# Designing an antibody Fv against a DUF4351 domain-containing protein

The target is a DUF4351 domain-containing protein from Lysinibacillus sp. FSL H8-0500.

Target sequence: MTLAEILRNEGREEGRQEGRQEGEMQALSRMTIIQLTQKFGELPEKLKHRISQANIEALNQIVSNIFTFSDLDEVKGYLFQ

Starting Fv, numbered sequentially along each chain: VH: EVQLQESGPSLVKPSQTLSLTCSVTGDSITSDYWSWIRKFPGNKLEYMGYINYRGSTYYHPSLKSRISITRDTSKNQYYLQLNSVTTEDTATYYCARNQGDYWGQGTSVTVSS VL: DIVLTQSPATLSVTPGDSVSLSCRASQSVYKNLHWYQQKSHESPRLLIKYATQLESGIPSRFSGSGSGTDFTLSINSVETEDFGMYFCQQQYNLPPTFGGGTKLEIK

Predicted structure:
Amino acid sequence: MTLAEILRNEGREEGRQEGRQEGEMQALSRMTIIQLTQKFGELPEKLKHRISQANIEALNQIVSNIFTFSDLDEVKGYLFQ
Amino acid sequence: EVQLQESGPSLVKPSQTLSLTCSVTGDSITSDYWSWIRKFPGNKLEYMGYINYRGSTYYHPSLKSRISITRDTSKNQYYLQLNSVTTEDTATYYCARNQGDYWGQGTSVTVSS
Amino acid sequence: DIVLTQSPATLSVTPGDSVSLSCRASQSVYKNLHWYQQKSHESPRLLIKYATQLESGIPSRFSGSGSGTDFTLSINSVETEDFGMYFCQQQYNLPPTFGGGTKLEIK
């Protein structure tokens, strides 16, 4: 295996891993938006943006508590404003 | 297990740039948010900013003109640069996973002539 | 910025006492309020996340309550290892902010 082949393989694996992790975060945030939209209707664009930027713990908190939320202000309480 | 470790100088002169490294093991810095937090003499904690899994950053508004947070995903490290330091920047600096469940041990930085 | 005011500044107790530490926010942070312990020469340790949720590995003598602006950290039967600083933190508004801390010390 040449040096060029080694560097190409390392770059492919790094890009694949980064893309998979980003894809998992995007999927979780999209599913969270879908669930909230089913409960509350169309969400404000600012809130959708905050959800798309949320970490895994915040998204898990929202999903775990979705049945107890009475309004979107409670959802915002798990996200950076 | 996730572990974070700060490294960098313990003494920096006024007007210079403070540069710190956070080395992360047990998790990838391309998954989640990674923060810098400092503790001043007198036990006052200040959140400085983050870099997230996409490489996007947030900076505390009072620091925005002087701070930079960057990363090297191949080394699994992220970095703090704080320009034009003064004695008011003397603090213990921590790196942490943003939700607060993992912190580095902290590195004491003194800004003095 | 959201100001978090912790009281008392210092709390002197004997091991075995039960105590409560207060954190008040200048505006509602809902449940996005977290509690940390910091002992001398150590980094902060997350105790309670989202006002009431005990972090994995934290002893059950610790508990949190409150929402909105008034929050309490309770320690049932303080042990000698519990002495140190306690901080609350909000992550509802950027920038995240910390309280000034409560020092728990032996009487």

Nothing here is measured: all structures and all effects on binding are computed predictions.

## Round 1: light-chain Gln53 to His

Changing light-chain Gln53 to His, in CDR-L2, is expected to reduce affinity. The glutamine hydrogen-bonds to target Gln61, whereas the variant has no reliable placement on the target. Histidine can also form hydrogen bonds, but its rigid ring may not match the reach of a flexible amide. Gln53 stays.

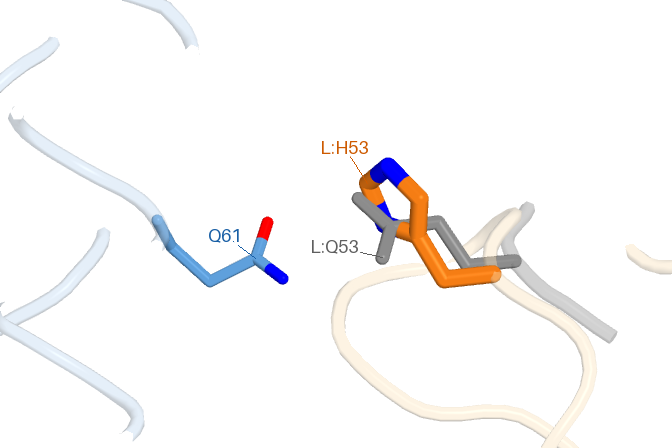
Light-chain Gln53 to His near target Gln61, with the old side chain gray, the new one orange and the target's residues blue. Each close-up shows one of several predicted models, with close polar atoms joined by dashes; the text follows the consensus of the predictions, so the two can differ.

## Round 2: light-chain Tyr30 to Leu

With light-chain Tyr30 to Leu, in CDR-L1, predicted affinity is about the same. Tyrosine lies against target Asp73 and Gly77, while leucine keeps only the Gly77 contact. Elsewhere, heavy-chain Ser28 gains a hydrogen bond to target Gln21. Covering the glycine apparently does not require an aromatic ring, but the replacement is not kept.

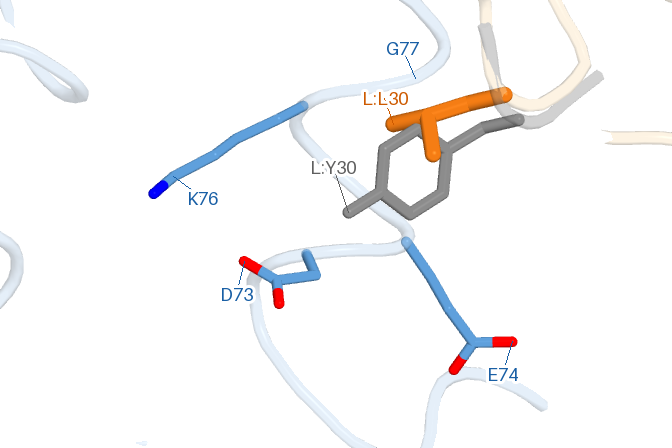
Light-chain Tyr30 to Leu beside target Asp73, Glu74, Lys76 and Gly77.

## Round 3: heavy-chain Ser28 to Asp

Heavy-chain Ser28 to Asp, in CDR-H1, is computed to be roughly neutral. Serine only grazes target Gln21, and aspartate makes no lasting contact, so the position seems peripheral. The starting design remains the best design so far.

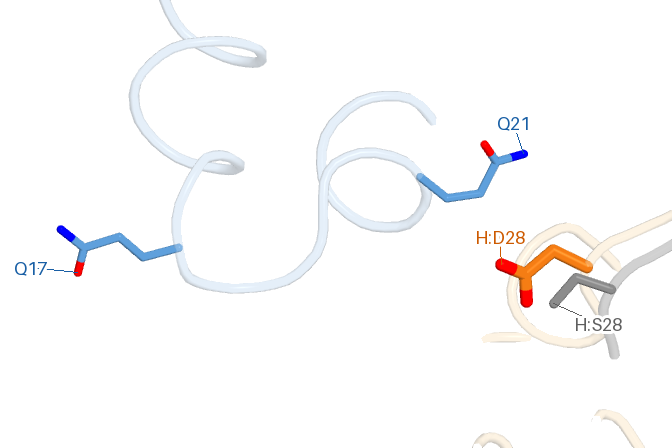
Heavy-chain Ser28 to Asp with target Gln17 and Gln21.

## Round 4: light-chain Tyr92 to Asn

Light-chain Tyr92 to Asn, in CDR-L3, brings a predicted loss. Tyrosine rests against target Lys76, Gly77 and Gln81, and its backbone hydrogen-bonds to that of Gln81. With asparagine, the modelled binding mode is uncertain. A small amide probably cannot replace the ring's broad packing surface, and Tyr92 is retained.

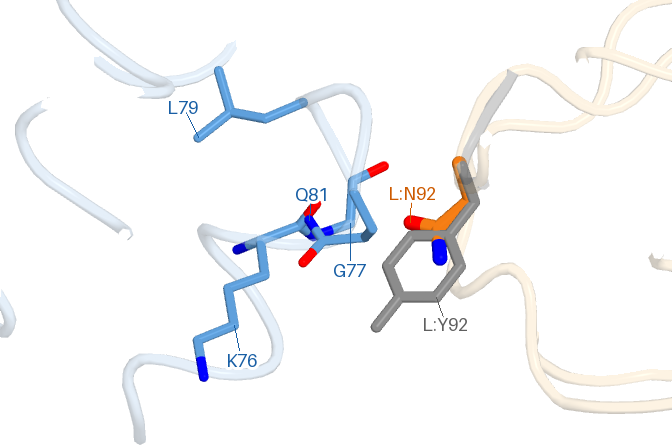
Light-chain Tyr92 to Asn, overlaid on the earlier pose, with target Lys76, Gly77, Leu79 and Gln81.

## Round 5: light-chain Asn32 to Leu

Replacing light-chain Asn32 with Leu, in CDR-L1, is predicted to diminish binding sharply. Asparagine hydrogen-bonds to the backbone of target Gly77, near the end of a helix, and no dependable complex emerges with leucine. Although similar in size, leucine has no polar side-chain group and would likely leave that backbone without a partner. Asn32 stays.

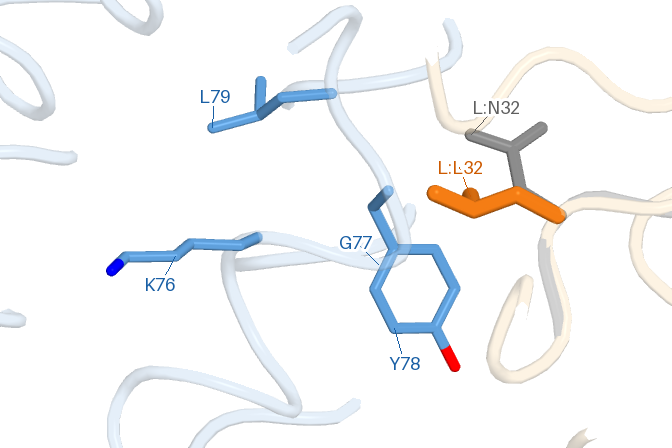
Light-chain Asn32 to Leu, placed on the earlier pose, with target Lys76, Gly77, Tyr78 and Leu79.

## Round 6: heavy-chain Ser31 to Trp

A large predicted loss follows heavy-chain Ser31 to Trp, in CDR-H1. Serine merely brushes target Gln21, yet the tryptophan variant cannot be placed with confidence. The old contact does not explain this, though there may be no room for a bulky indole. The replacement is dropped.

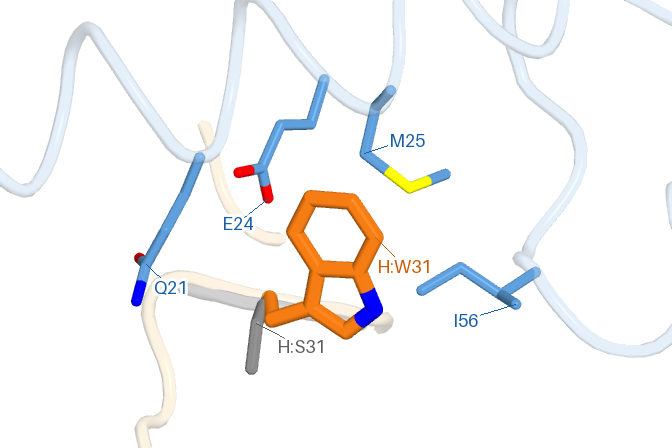
Heavy-chain Ser31 to Trp, overlaid on the earlier pose, with target Gln21, Glu24, Met25 and Ile56.

## Round 7: heavy-chain Tyr50 to Val

Heavy-chain Tyr50 to Val, in CDR-H2, is computed to be strongly unfavorable. Tyrosine has only marginal contact with target Phe80, but with valine the docking becomes uncertain. The ring may wall in the space around Phe80 or support neighboring binder loops, which a short side chain could not do. Tyr50 is retained.

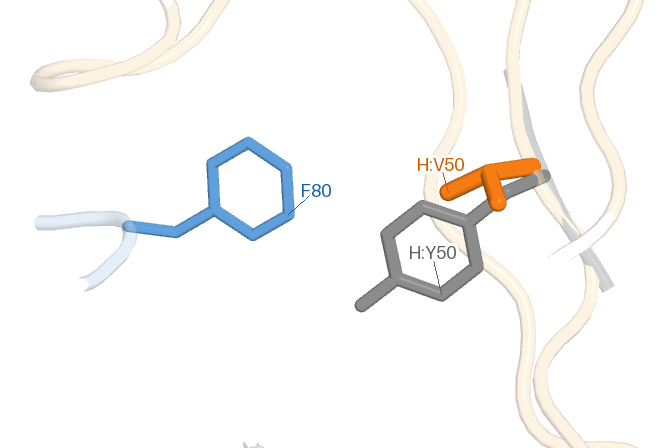
Heavy-chain Tyr50 to Val, placed on the earlier pose, with target Phe80.

## Round 8: heavy-chain Asn98 to Gln

Heavy-chain Asn98 to Gln, in CDR-H3, is expected to enhance affinity. Asparagine only skims target Asn55 and Phe80, whereas glutamine packs against Phe80. Heavy-chain Ser28 also picks up a hydrogen bond to target Gln21. The extra methylene plausibly closes a gap to the aromatic ring while preserving the amide. This variant becomes the best design so far.

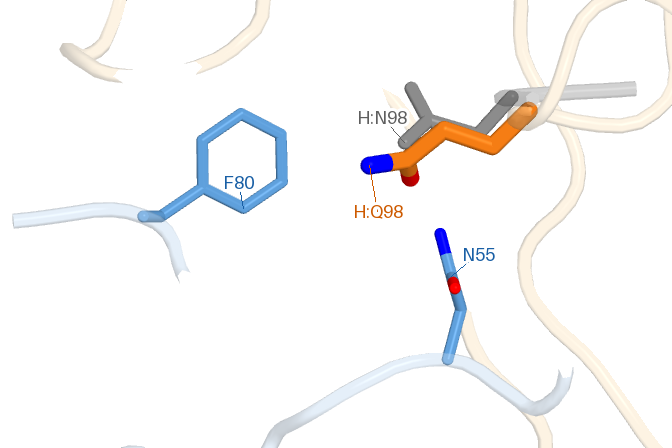
Heavy-chain Asn98 to Gln with target Asn55 and Phe80.

## Round 9: heavy-chain Arg54 to Asn and light-chain Gln91 to Ile

Together, heavy-chain Arg54 to Asn in CDR-H2 and light-chain Gln91 to Ile in CDR-L3 are predicted to diminish binding greatly. Beforehand, the arginine lies against target Gln26 and the glutamine against target Phe80. Afterward, there is no trustworthy pose. One replacement gives up length and charge, and the other swaps an amide for a branched hydrocarbon. Their effects cannot be separated here, and neither is kept.

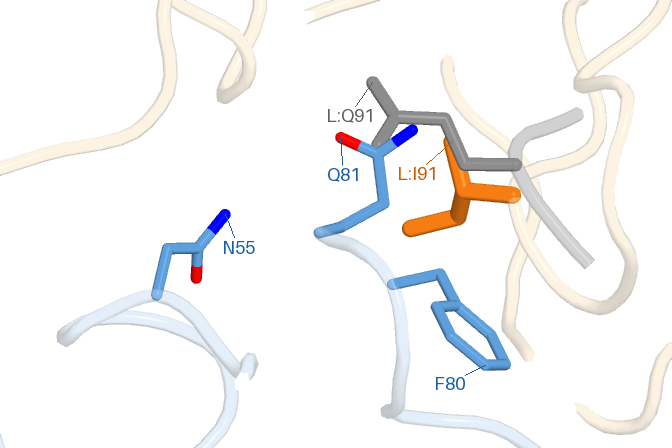
Light-chain Gln91 to Ile with target Asn55, Phe80 and Gln81.

## Round 10: light-chain Asn93 to Glu

Predicted affinity is higher with light-chain Asn93 to Glu, in CDR-L3. Asparagine lightly touches target Phe80 and Gln81, and glutamate lightly touches only Phe80. These contacts do not account for the gain, which might come from the added charge or from the loop's shape. Glu93 joins heavy-chain Gln98 in the best design so far.

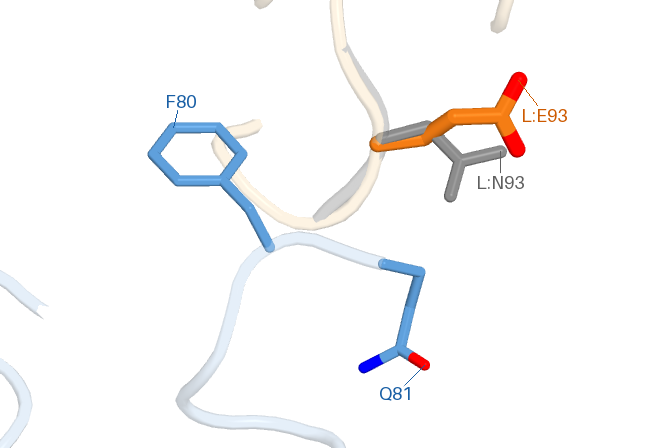
Light-chain Asn93 to Glu beside target Phe80 and Gln81.

## Round 11: heavy-chain Asp32 to Asn

Heavy-chain Asp32 to Asn, in CDR-H1, is expected to reduce affinity substantially. In the best design so far, aspartate packs against target Ile56 and hydrogen-bonds to its backbone. Asparagine only grazes target Asn55 and Ile56. Heavy-chain Gln98 also loses a hydrogen bond it now makes to target Asn55, and light-chain Lys49 stops packing against target Glu57.

The two side chains are nearly the same shape, which points to the carboxylate. It may suit the backbone NH groups where the helix begins at target Ile56. Asp32 stays.

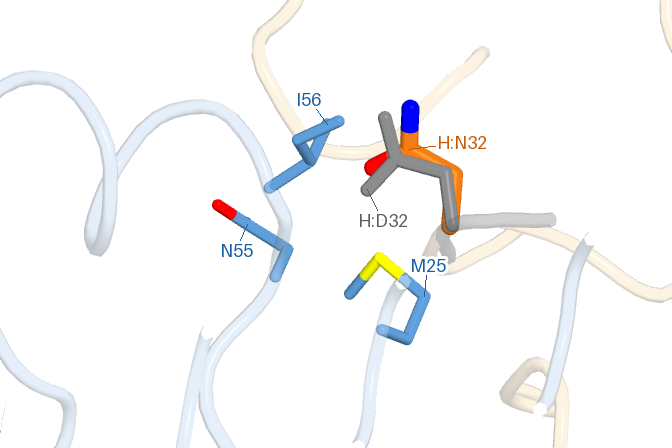
Heavy-chain Asp32 to Asn with target Met25, Asn55 and Ile56.

## Round 12: heavy-chain Asp32 to Tyr

Heavy-chain Asp32 to Tyr is computed to be highly unfavorable. In place of aspartate's close fit to target Ile56, the model finds no convincing arrangement. Tyrosine removes the charge, as asparagine does, and adds bulk. Both results suggest a preference for a compact acidic residue, and Asp32 is again retained.

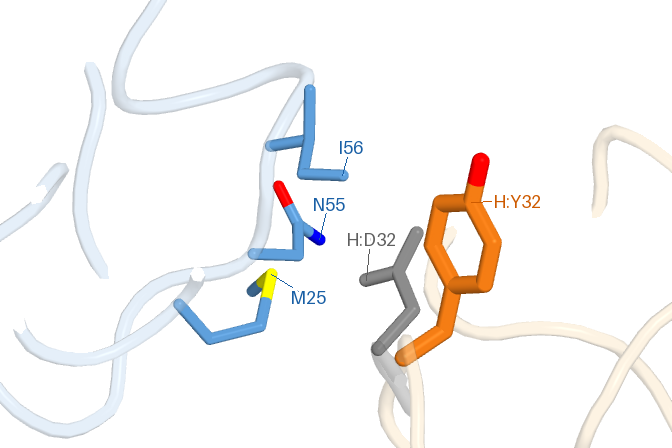
Heavy-chain Asp32 to Tyr with target Met25, Asn55 and Ile56.

## Round 13: heavy-chain Tyr53 to Asp and light-chain Leu94 to Ser

Heavy-chain Tyr53 to Asp in CDR-H2, combined with light-chain Leu94 to Ser in CDR-L3, is predicted to boost binding. The tyrosine lies against target Glu22 and Met25, and the aspartate keeps only Met25. Serine, like leucine, contacts target Phe80.

Other heavy-chain residues adjust. Tyr33 gains packing with target Met25, Tyr50 packs against target Phe80, and Arg54 hydrogen-bonds to the backbone of target Ser52. Meanwhile, Ser28 loses its bond to target Gln21, Thr30 leaves target Glu18, and Asp32 loses its bond to the target Ile56 backbone, so that bond alone cannot explain the preference for Asp32.

Smaller side chains may let the target settle closer to the neighboring tyrosines, though neither replacement can be credited individually. Both are carried forward.

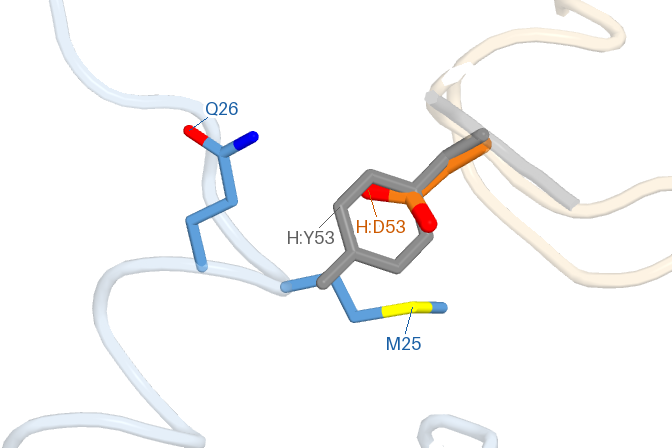
Heavy-chain Tyr53 to Asp, with the old binder overlaid on the new pose, beside target Met25 and Gln26.

## Round 14: heavy-chain Asp53 to Val and light-chain Asn32 to Phe

Predicted affinity is much lower when heavy-chain Asp53 to Val is paired with light-chain Asn32 to Phe. The binder shifts, and valine meets target Gln53 where aspartate meets target Met25. Phenylalanine lies against target Glu74, Gly77 and Tyr78, but lacks asparagine's hydrogen bond to the Gly77 backbone.

Heavy-chain Asp32 and Asn52 gain hydrogen bonds to target Asn55 and Gln53, respectively. However, heavy-chain Tyr33 leaves target Met25, heavy-chain Gln98 loses its bond to target Asn55, and light-chain Tyr30 leaves target Gly77. The result fits round 5 in suggesting that light-chain position 32 needs a polar group, although the valine may contribute. Neither replacement is kept.

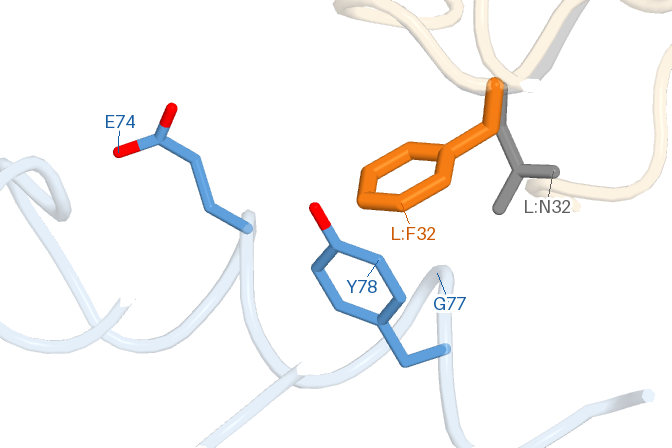
Light-chain Asn32 to Phe, with the old binder overlaid on the new pose, beside target Glu74, Gly77 and Tyr78.

## Round 15: light-chain Gln91 to Val

Light-chain Gln91 to Val, in CDR-L3, gives a large predicted loss. Glutamine at this stage only brushes target Leu79 and Phe80, while valine grazes target Gly77 in a displaced pose. Heavy-chain Tyr33 loses its packing with target Met25, Gln53 and Ala54. New contacts, including heavy-chain Asp32 with target Asn55 and light-chain Tyr30 with target Glu74, apparently do not compensate.

Together with the isoleucine variant in round 9, this suggests that beta-branched, nonpolar residues fit poorly here, perhaps because glutamine helps orient the binder. Gln91 stays.

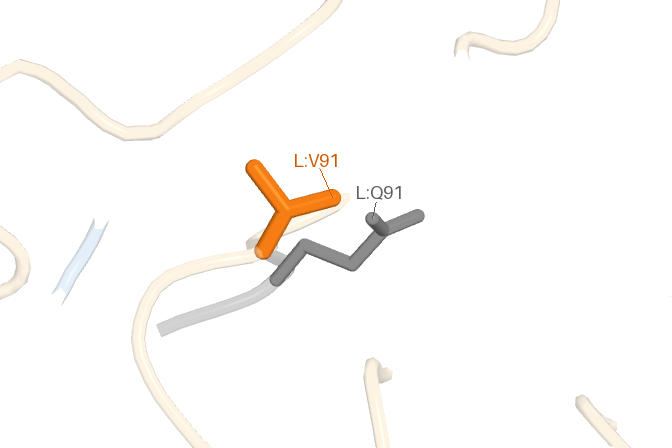
Light-chain Gln91 to Val, with the old binder overlaid on the new pose and no target residue near enough to draw.

## The resulting design

The best design overall comes from round 13. It carries heavy-chain Tyr53 to Asp and Asn98 to Gln, with light-chain Asn93 to Glu and Leu94 to Ser. Its predicted affinity is much higher than that of the starting Fv, and its interface is modelled with confidence.

Its sequence is: VH: EVQLQESGPSLVKPSQTLSLTCSVTGDSITSDYWSWIRKFPGNKLEYMGYINDRGSTYYHPSLKSRISITRDTSKNQYYLQLNSVTTEDTATYYCARQQGDYWGQGTSVTVSS VL: DIVLTQSPATLSVTPGDSVSLSCRASQSVYKNLHWYQQKSHESPRLLIKYATQLESGIPSRFSGSGSGTDFTLSINSVETEDFGMYFCQQQYESPPTFGGGTKLEIK

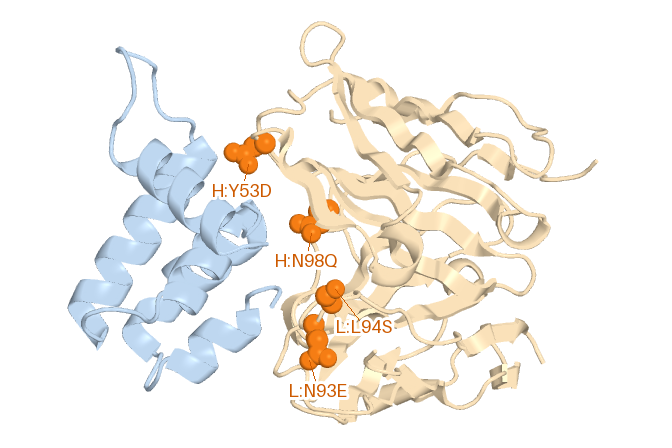
The whole final complex, with the target pale blue, the binder pale orange and the side chains that differ from the start as orange spheres.

## What this target wants from a binder

The predictions favor enclosing target Phe80 with heavy-chain Tyr50 and Tyr58 and light-chain Ser94 and Pro96. Nearby, glutamine is preferred to asparagine at heavy-chain position 98, where it ends up hydrogen-bonded to target Asn55. Glutamate is favored at light-chain position 93, for reasons the contacts leave open.

Along target residues 76 to 81, they favor a broad ring at light-chain Tyr92 and a compact amide at light-chain Asn32 to pair with the Gly77 backbone. Target Gln61 is served by the amide of light-chain Gln53 and the ring of light-chain Tyr50, and target Glu57 forms a salt bridge with light-chain framework Lys49.

Around target Met25 and residues 52 to 56, the modelled interface relies on the ring of heavy-chain Tyr33, a backbone hydrogen bond from heavy-chain Arg54, and an acidic heavy-chain Asp32. The smaller heavy-chain Asp53 and light-chain Ser94 are supported only as a pair.

The predictions argue against great bulk at heavy-chain position 31, removing the charge at heavy-chain position 32, shrinking heavy-chain Tyr50 or light-chain Tyr92, histidine at light-chain position 53, and hydrophobic replacements for light-chain Asn32 or Gln91. Light contact is no guarantee that a residue can be replaced freely.